# Side-chain changes in a minibinder for an L-asparaginase domain protein

The target, an L-asparaginase N-terminal domain-containing protein from Bacteria candidate phyla: MHITFIQTGGTIDKDYPRGETNHGYEFAITDAAVKSILPFSHAMFTYDIVEVAKKDSLDLTDSDRQNILEAVQKAGSNHVVITHGTDTMVNTAEVLSGNVEGKTVVMTGAMLPEKFINSDARFNVGMAVAAVQSLGSGVYIALYGCVVPWKEFKALNNEYELRSRSVLTHGKDFDDPVRF

The starting design, a 72-residue minibinder: LKKRIVTVEHRGEEYVAHVIQRLIDYDGRTHYLLHSYTPLSNGYDRVREFIVLEEGDDLHVVDMRKFEVPIQ

Predicted complex (target, then binder):
Amino acid sequence: MHITFIQTGGTIDKDYPRGETNHGYEFAITDAAVKSILPFSHAMFTYDIVEVAKKDSLDLTDSDRQNILEAVQKAGSNHVVITHGTDTMVNTAEVLSGNVEGKTVVMTGAMLPEKFINSDARFNVGMAVAAVQSLGSGVYIALYGCVVPWKEFKALNNEYELRSRSVLTHGKDFDDPVRF
Amino acid sequence: LKKRIVTVEHRGEEYVAHVIQRLIDYDGRTHYLLHSYTPLSNGYDRVREFIVLEEGDDLHVVDMRKFEVPIQ
């Protein structure tokens, strides 16, 4: 089994480099987070990593999404995992749909950068890796503990986002008695 | 971080924010996830979710995103 990983950016790949001044702190999107995840997975699959874009998904252009499509089509594997910013995954999935014949494509990302030990990044990548090996041809999104066809995700994304965000906001006070 | 509620500045605006979670960096740098809430007229709060880097006594906003949640 060979899996091609495609980087496009998003929160999963964010770092916060120290600036030369007090005003130099900004996020950067640099190396693919999967480079830090995959070596420690003890994986029996082989893989390659293709860096297509290093952008917040809100900054992805139509040209960027075409470059992502071309990278999927040119991949030597029929098993493709795309790391992508969560805000516009559906826009890229729509470009891919019907244009990646014979391939299983799973898109994923993270709510927190992979560099943080308590990130969801490794969980999501693990879920995407399992899905890309198990599902038939198509375009899927692995996020929020779910793996669904992209059209189903498009229909439910607001509900998924609201439920995910509500879990965190229930802890507005550190002394919330419902914490375990 | 010693406080559960802090003030942070982002793009010239000050926000009162709640400390939600300490973020543990591979490099040992301390970050925090913060939420600042603004009530909306539709029964939702606007949440500004900040990531801040702690250096000494200072908190530096390094990232921010917005979303909306129902008021409980």
């Amino acid at each position: 089994m060979h899996i091609t990983f495609i980087q496009t950016g998003g929160t999963i790949d964010k770092d916060y480099p120290r600036g030369e001044t007090n005003h130099g702190y900004e996020f950067a999107i640099t190396d693919a987070a999967v480079k830090s995840i995959l070596p420690f997975s003890h994986a029996m699959f082989t893989y390659d990593i293709v860096e297509v874009a290093k952008k917040d998904s809100l900054d992805l252009t139509d040209s960027d999404r075409q470059n992502i499509l071309e990278a999927v089509q040119k991949a030597g594997s029929n098993h493709v995992v795309i790391t992508h910013g969560t805000d516009t995954m559906v826009n890229t999935a729509e470009v891919l749909s019907g244009n990646v014949e014979g391939k299983t494509v799973v898109m994923t990302g993270a709510m927190l950068p992979e560099k943080f030990i308590n990130s969801d990044a490794r969980f999501n990548v693990g879920m995407a890796v399992a899905a890309v090996q198990s599902l038939g041809s198509g375009v899927y999104i692995a996020l929020y503990g779910c793996v669904v066809p992209w059209k189903e995700f498009k229909a439910l994304n607001n509900e998924y986002e609201l439920r995910s965000r509500s879990v965190l906001t229930h802890g507005k006070d550190f002394d919330d008695p419902v914490r375990f | 971080l010693k406080k559960r509620i802090v003030t942070v500045e982002h793009r010239g605006e000050e926000y009162v924010a709640h400390v939600i979670q300490r973020l543990i960096d591979y490099d040992g740098r301390t970050h925090y996830l913060l939420h600042s809430y603004t009530p909306l007229s539709n029964g939702y709060d606007r949440v500004r979710e900040f990531i801040v880097l702690e250096e000494g006594d200072d908190l530096h906003v390094v990232d921010m995103r917005k979303f909306e949640v129902p008021i409980q």

The site lies mostly in target loops, including K14 to R18, Y25 to F27, M111 to N118 and F174 to F180, with helical residues R165, L168 and K172 alongside. The binder meets it mainly with β-strands.

All structures and binding effects described here are computed, and none is measured. Each variant is built on and compared with the reference, the best design so far, beginning with the starting design.

## L to D at position 23, R to N at 29, H to F at 60, Q to Y at 72

This variant is far less likely to bind, by the model, and has no reliable pose. In the reference, binder L23 packs against target L112 and F116, R29 forms a salt bridge with target D15, and H60 rests on target Y25. Placing a charge against hydrophobic residues is probably costly, but the four changes cannot be separated.

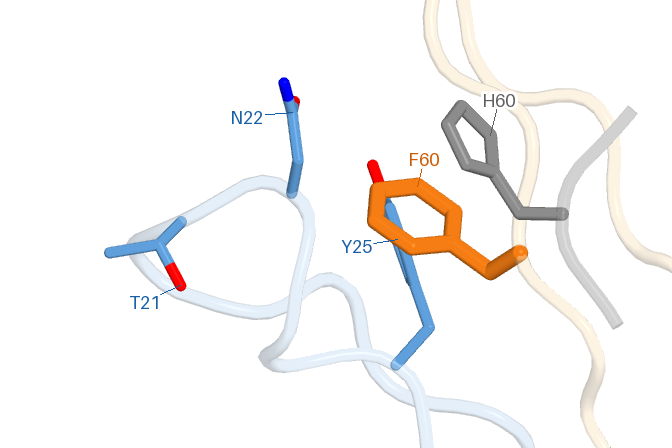
H to F at position 60 near target T21, N22 and Y25, with the variant laid onto the earlier pose (old side chain gray, new orange, target blue). Dashes in these pictures mark polar contacts in a single prediction; the text goes by what most predictions agree on, which may be fewer bonds.

## D to E at position 25, D to E at 27, I to A at 51, Q to E at 72

Predicted binding is reduced, and the model cannot place the binder with confidence. The changes lengthen binder D25, which pairs with target K115, and shorten binder I51, which lies against target Y16. Either might upset the fit. Binder positions 27 and 72 make only marginal contact in the reference.

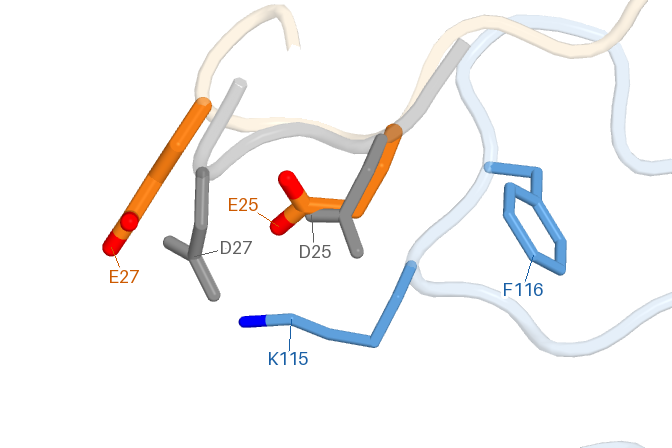
D to E at positions 25 and 27, with target K115 and F116.

## R to E at position 22, I to L at 51, V to L at 61, V to P at 62

The variant comes out behind in the prediction and adopts a different pose. Binder position 22 keeps its backbone hydrogen bond to target N118, and L51 reaches target F116 as well as Y16. Binder P62, however, loses the valine's packing on target Y16 and Y25. Proline lacks a backbone NH and suits strands poorly, making it a plausible contributor.

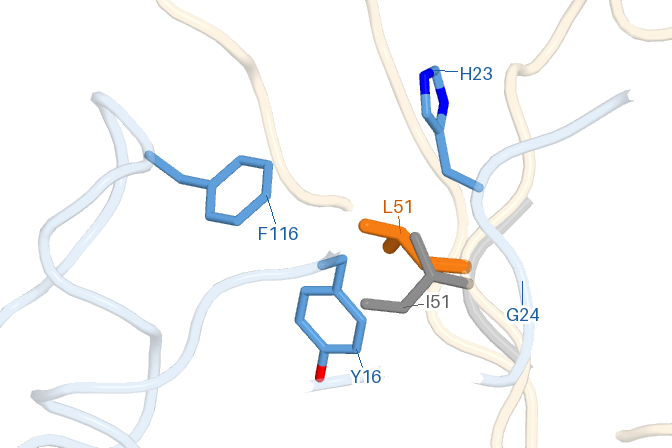
I to L at position 51 with target Y16, H23, G24 and F116, the old binder laid onto the new pose.

## D to F at position 45

Predicted binding is essentially unchanged, so the reference stays. Neither side chain holds a steady contact with the target, and packing on target F174 merely passes from binder V19 to I20. An aromatic ring seems to add little without a partner.

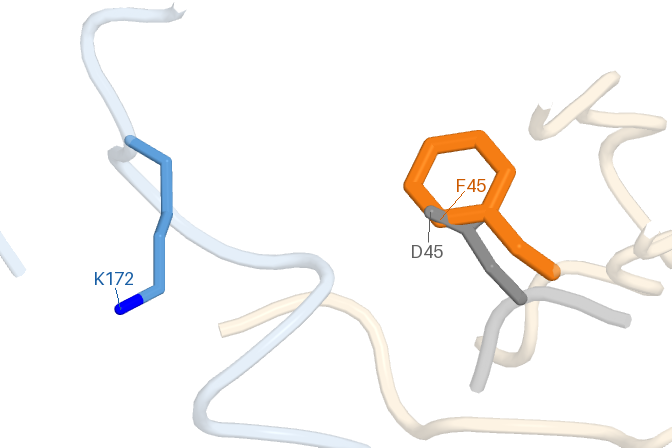
D to F at position 45, with target K172.

## H to F at position 31

This variant is far superior by the score and becomes the reference. In the binder's third strand, histidine packs only on target F116, whereas phenylalanine packs on both Y16 and F116. A nonpolar ring probably suits these aromatic neighbours better than a polar imidazole. The predicted gain comes despite losing the backbone hydrogen bond from binder R22 to target N118.

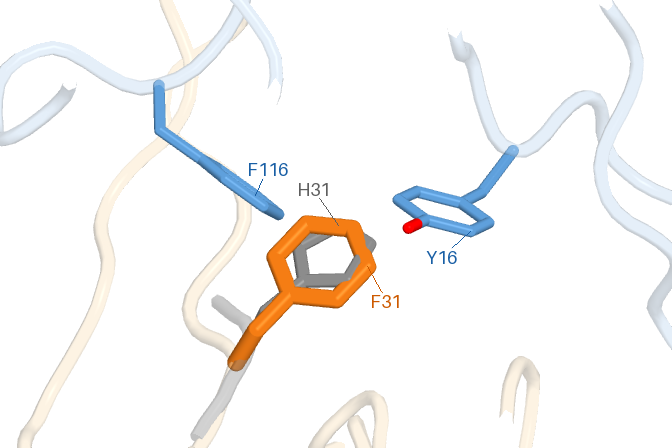
H to F at position 31, with target Y16 and F116.

## V to A at position 62

The model rates this variant less likely to bind. Valine, in the binder's fifth strand, packs on target Y16 and Y25. Alanine keeps Y16 and gains packing and a backbone hydrogen bond with target F27, but lets go of Y25. Valine's shape and preference for strands may be worth more than the new contacts.

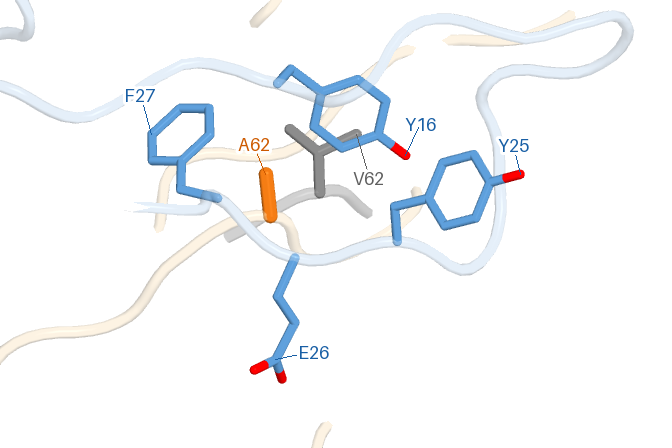
V to A at position 62, with target Y16, Y25, E26 and F27.

## I to Q at position 51, L to M at 53, V to H at 62, F to W at 67

Predicted binding is greatly reduced, with no dependable pose. In the reference, binder I51 touches target F116, L53 and V62 cover target Y16 and Y25 between them, and F67 lies on target R165. Polar groups at 51 and 62 may suit the aromatic surface poorly, though neither change is isolated.

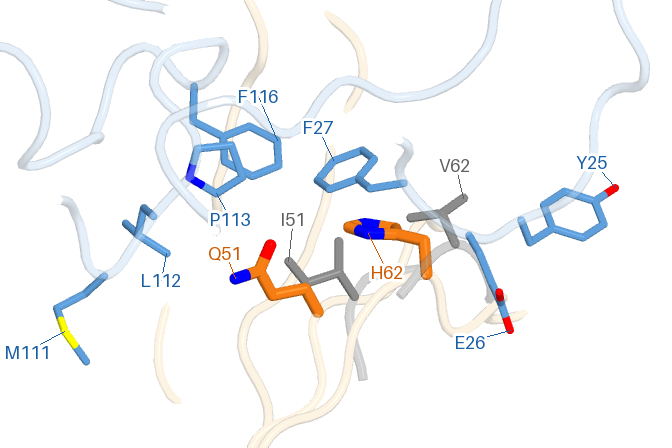
V to H at position 62 and I to Q at 51, with target Y25, F27, F116 and nearby residues.

## I to F at position 24

The variant falls far behind in the prediction. Both side chains pack on target I117, and the hydrogen bond between the two backbones survives. The pose shifts, however: binder R29 loses its bonds to target D15 and Y16, and binder F31 leaves target Y16. New contacts with target E26 and F27 apparently do not compensate. The ring may be too bulky for the original alignment.

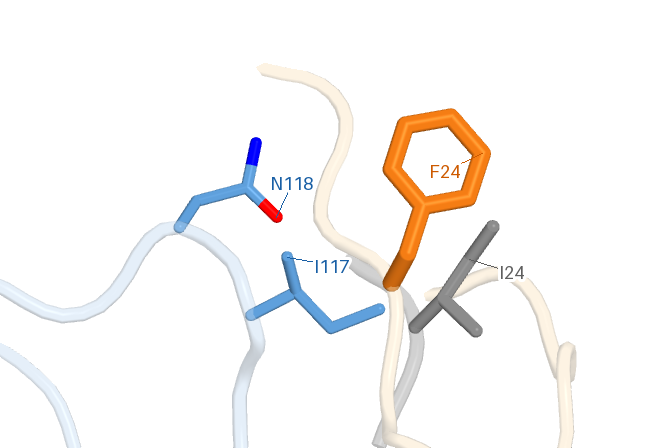
I to F at position 24, with target I117 and N118.

## D to S at position 25

The score is about level, and aspartate is retained. Both residues pack on target F116, while binder R22 regains its backbone bond to target N118. The current reference shows no salt bridge from binder D25 to target K115, which may be why its charge is dispensable.

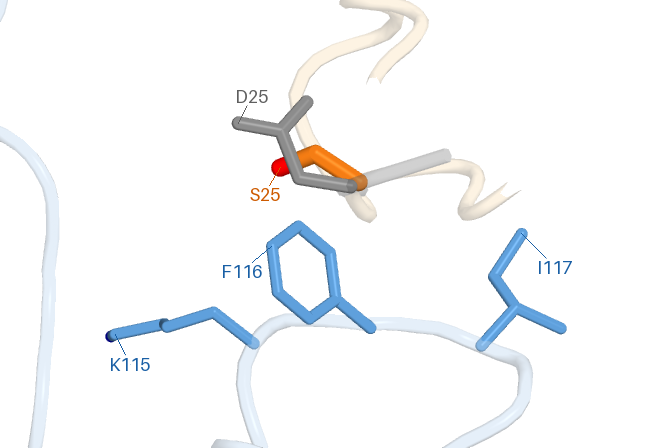
D to S at position 25, with target K115, F116 and I117.

## D to E at position 25

This variant is far inferior by the score. Glutamate keeps the packing on target F116 and adds a salt bridge to target K115, but the pose moves. Binder Y26 loses its backbone bond to target K115 and its hydrogen bond to target R122, and binder R29 parts from target D15. Reaching the lysine may pull the neighbouring backbone out of alignment.

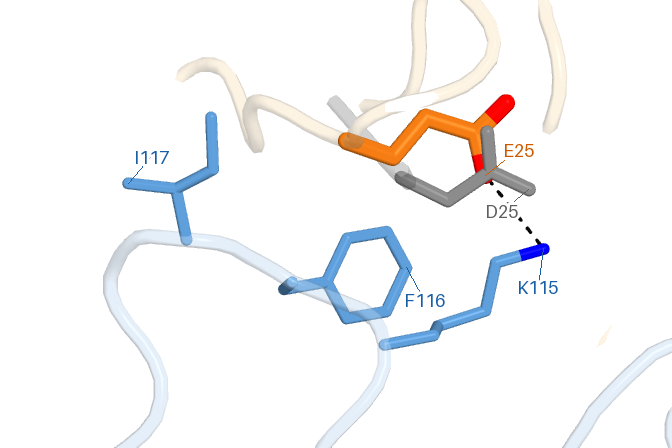
D to E at position 25, with target K115, F116 and I117.

## L to I at position 23

By the model, binding becomes much less likely. Leucine packs on target L112, F116 and N118, while isoleucine keeps only the first two. Binder D63 also loses touch with target F27. These modest differences do not fully explain the drop, but branching next to the backbone may fit this spot poorly.

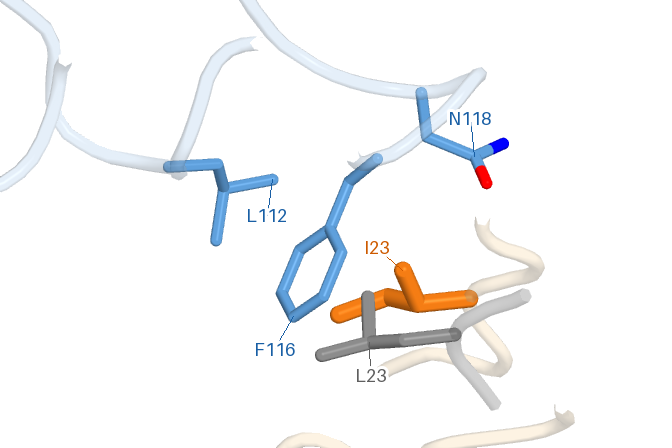
L to I at position 23, with target L112, F116 and N118.

## E to K at position 55

Predicted binding stays about the same, and the change is not kept. Glutamate packs against and hydrogen-bonds to target Y25, whereas lysine finds no lasting partner. Binder R22 recovers its bond to target N118. Tolerance of a charge reversal suggests that position 55 contributes little.

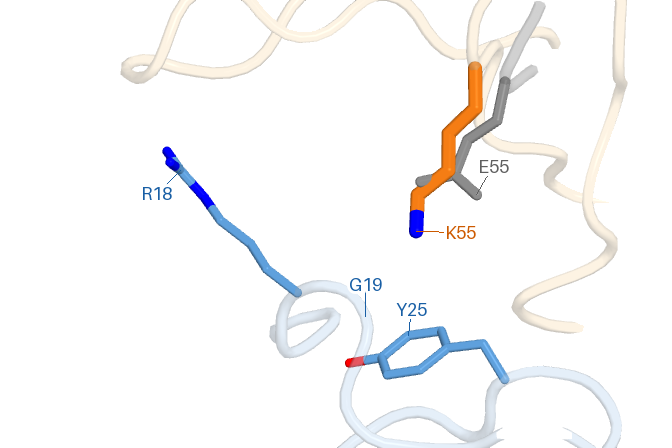
E to K at position 55, with target R18, G19 and Y25.

## D to Y at position 25, L to I at 53, R to E at 65, F to E at 67

This combination is inferior by the score. The binder's new tyrosine hydrogen-bonds to target D15 and the Y16 backbone, and packs on target Y16, K115 and F116. Binder E65 removes a like charge near target R165 but makes no bridge to it. Meanwhile binder I53 and E67 give up packing on target Y25 and R165, respectively. The pose shifts, separating binder Y26 from target I117 and R122, and binder R29 from target D15. The tyrosine's own effect remains unknown.

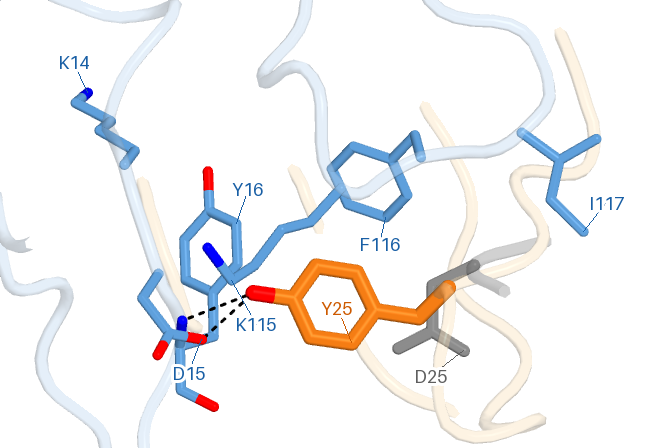
D to Y at position 25, with target D15, Y16, K115, F116 and their neighbours.

## F to E at position 31, L to F at 53, V to Y at 62, F to V at 67

The prediction puts this variant far behind, and its pose is uncertain. A carboxylate replaces the binder ring that contacts target Y16 and F116, larger rings replace the two side chains on target Y25, and the side chain on target R165 shrinks. Losing binder F31 is a likely contributor, given its earlier predicted benefit.

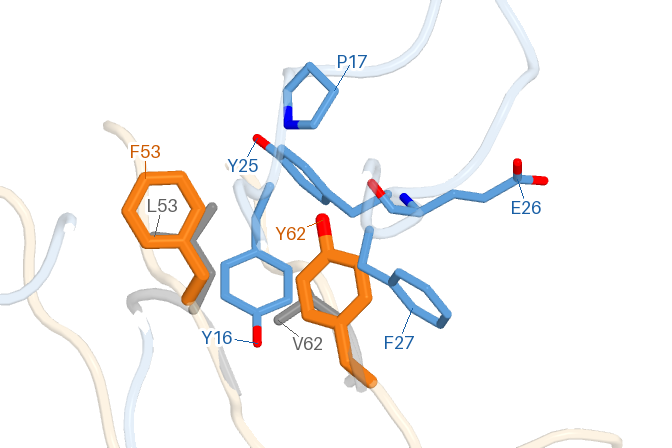
V to Y at position 62 and L to F at 53 near target Y16, Y25 and F27, with the variant laid onto the earlier pose.

## D to W at position 25, Y to W at 37, H to Q at 60, Q to L at 72

Predicted binding is improved, and all four changes enter the reference. Where binder D25 packs only on target F116, tryptophan spans target D15, Y16, P113, K115 and F116. Binder W37 packs on target L168 and K172, where tyrosine only grazed target T169. Binder Q60 stays on target Y25, and L72 remains peripheral.

The broad indole rings plausibly supply the gain, but no change is isolated. The pose shifts, and binder Y26 and R29 lose the same contacts as in the variant with tyrosine at 25, so those losses can be tolerated.

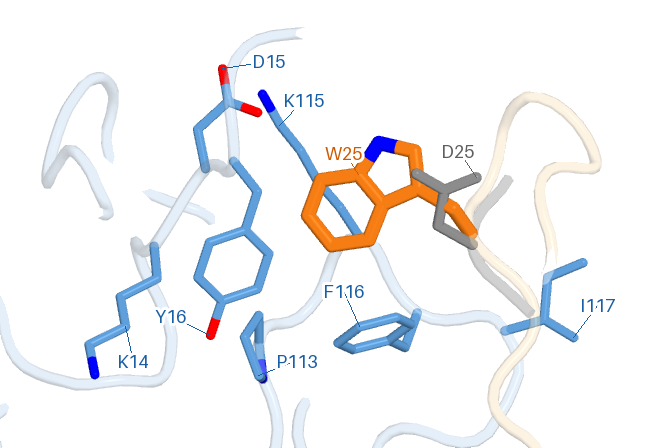
D to W at position 25, with target D15, Y16, P113, K115, F116 and their neighbours.

## Q to A at position 21, L to I at 23, R to L at 29, Q to V at 60

The variant trails the reference in the prediction. Binder position 21 stays marginal, and L29 trades a like charge near target R18 for packing on target Y16. Binder I23 keeps leucine's partners and adds target F180. However, binder V60 leaves target Y25, and binder I51 and D63 lose packing and a hydrogen bond, respectively, to target Y16. Isoleucine at 23 may contribute, since it also fared poorly alone.

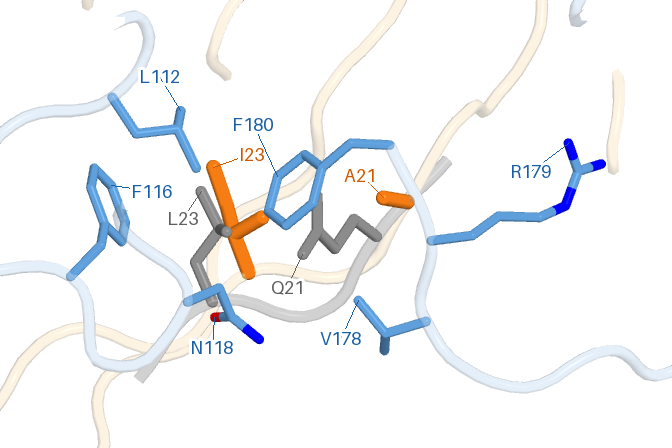
L to I at position 23 and Q to A at 21, with target L112, F116, N118, V178, R179 and F180.

## The final design

The best design overall carries H to F at position 31, D to W at 25, Y to W at 37, H to Q at 60 and Q to L at 72. It is far superior to the start by the score, and its interface is confidently predicted.

Final sequence: LKKRIVTVEHRGEEYVAHVIQRLIWYDGRTFYLLHSWTPLSNGYDRVREFIVLEEGDDLQVVDMRKFEVPIL

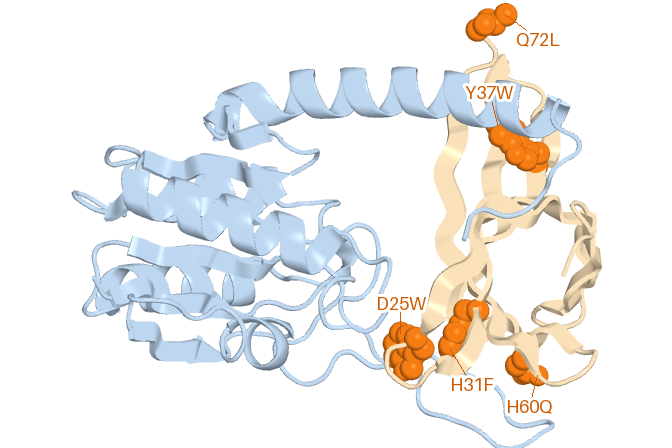
The whole final complex, with the target pale blue, the binder pale orange and the changed side chains as orange spheres.

## What this target wants

The predictions favor hydrophobic cover for target Y16 and F116. Phenylalanine at binder position 31 has the clearest support, although it packs only on F116 in the final pose. Tryptophan at 25 spans both residues, and tryptophan at 37 reaches target L168 and K172, but these two are supported only as part of a group.

Shape also counts. The model prefers binder L23 against target L112 and F116, I24 against target I117, and V62 against target Y16 and Y25. Binder I51 and L53 complete the packing on the target's aromatic residues. The backbone of binder 24 and 26 pairs with target I117 and K115, and binder D63 bonds to target K14 and Y16.

The predictions argue against isoleucine at binder position 23, phenylalanine at 24, glutamate at 25 and alanine at 62. Less directly, they discourage polar or charged replacements in the hydrophobic contacts. The changes tried at 45 and 55 make little predicted difference.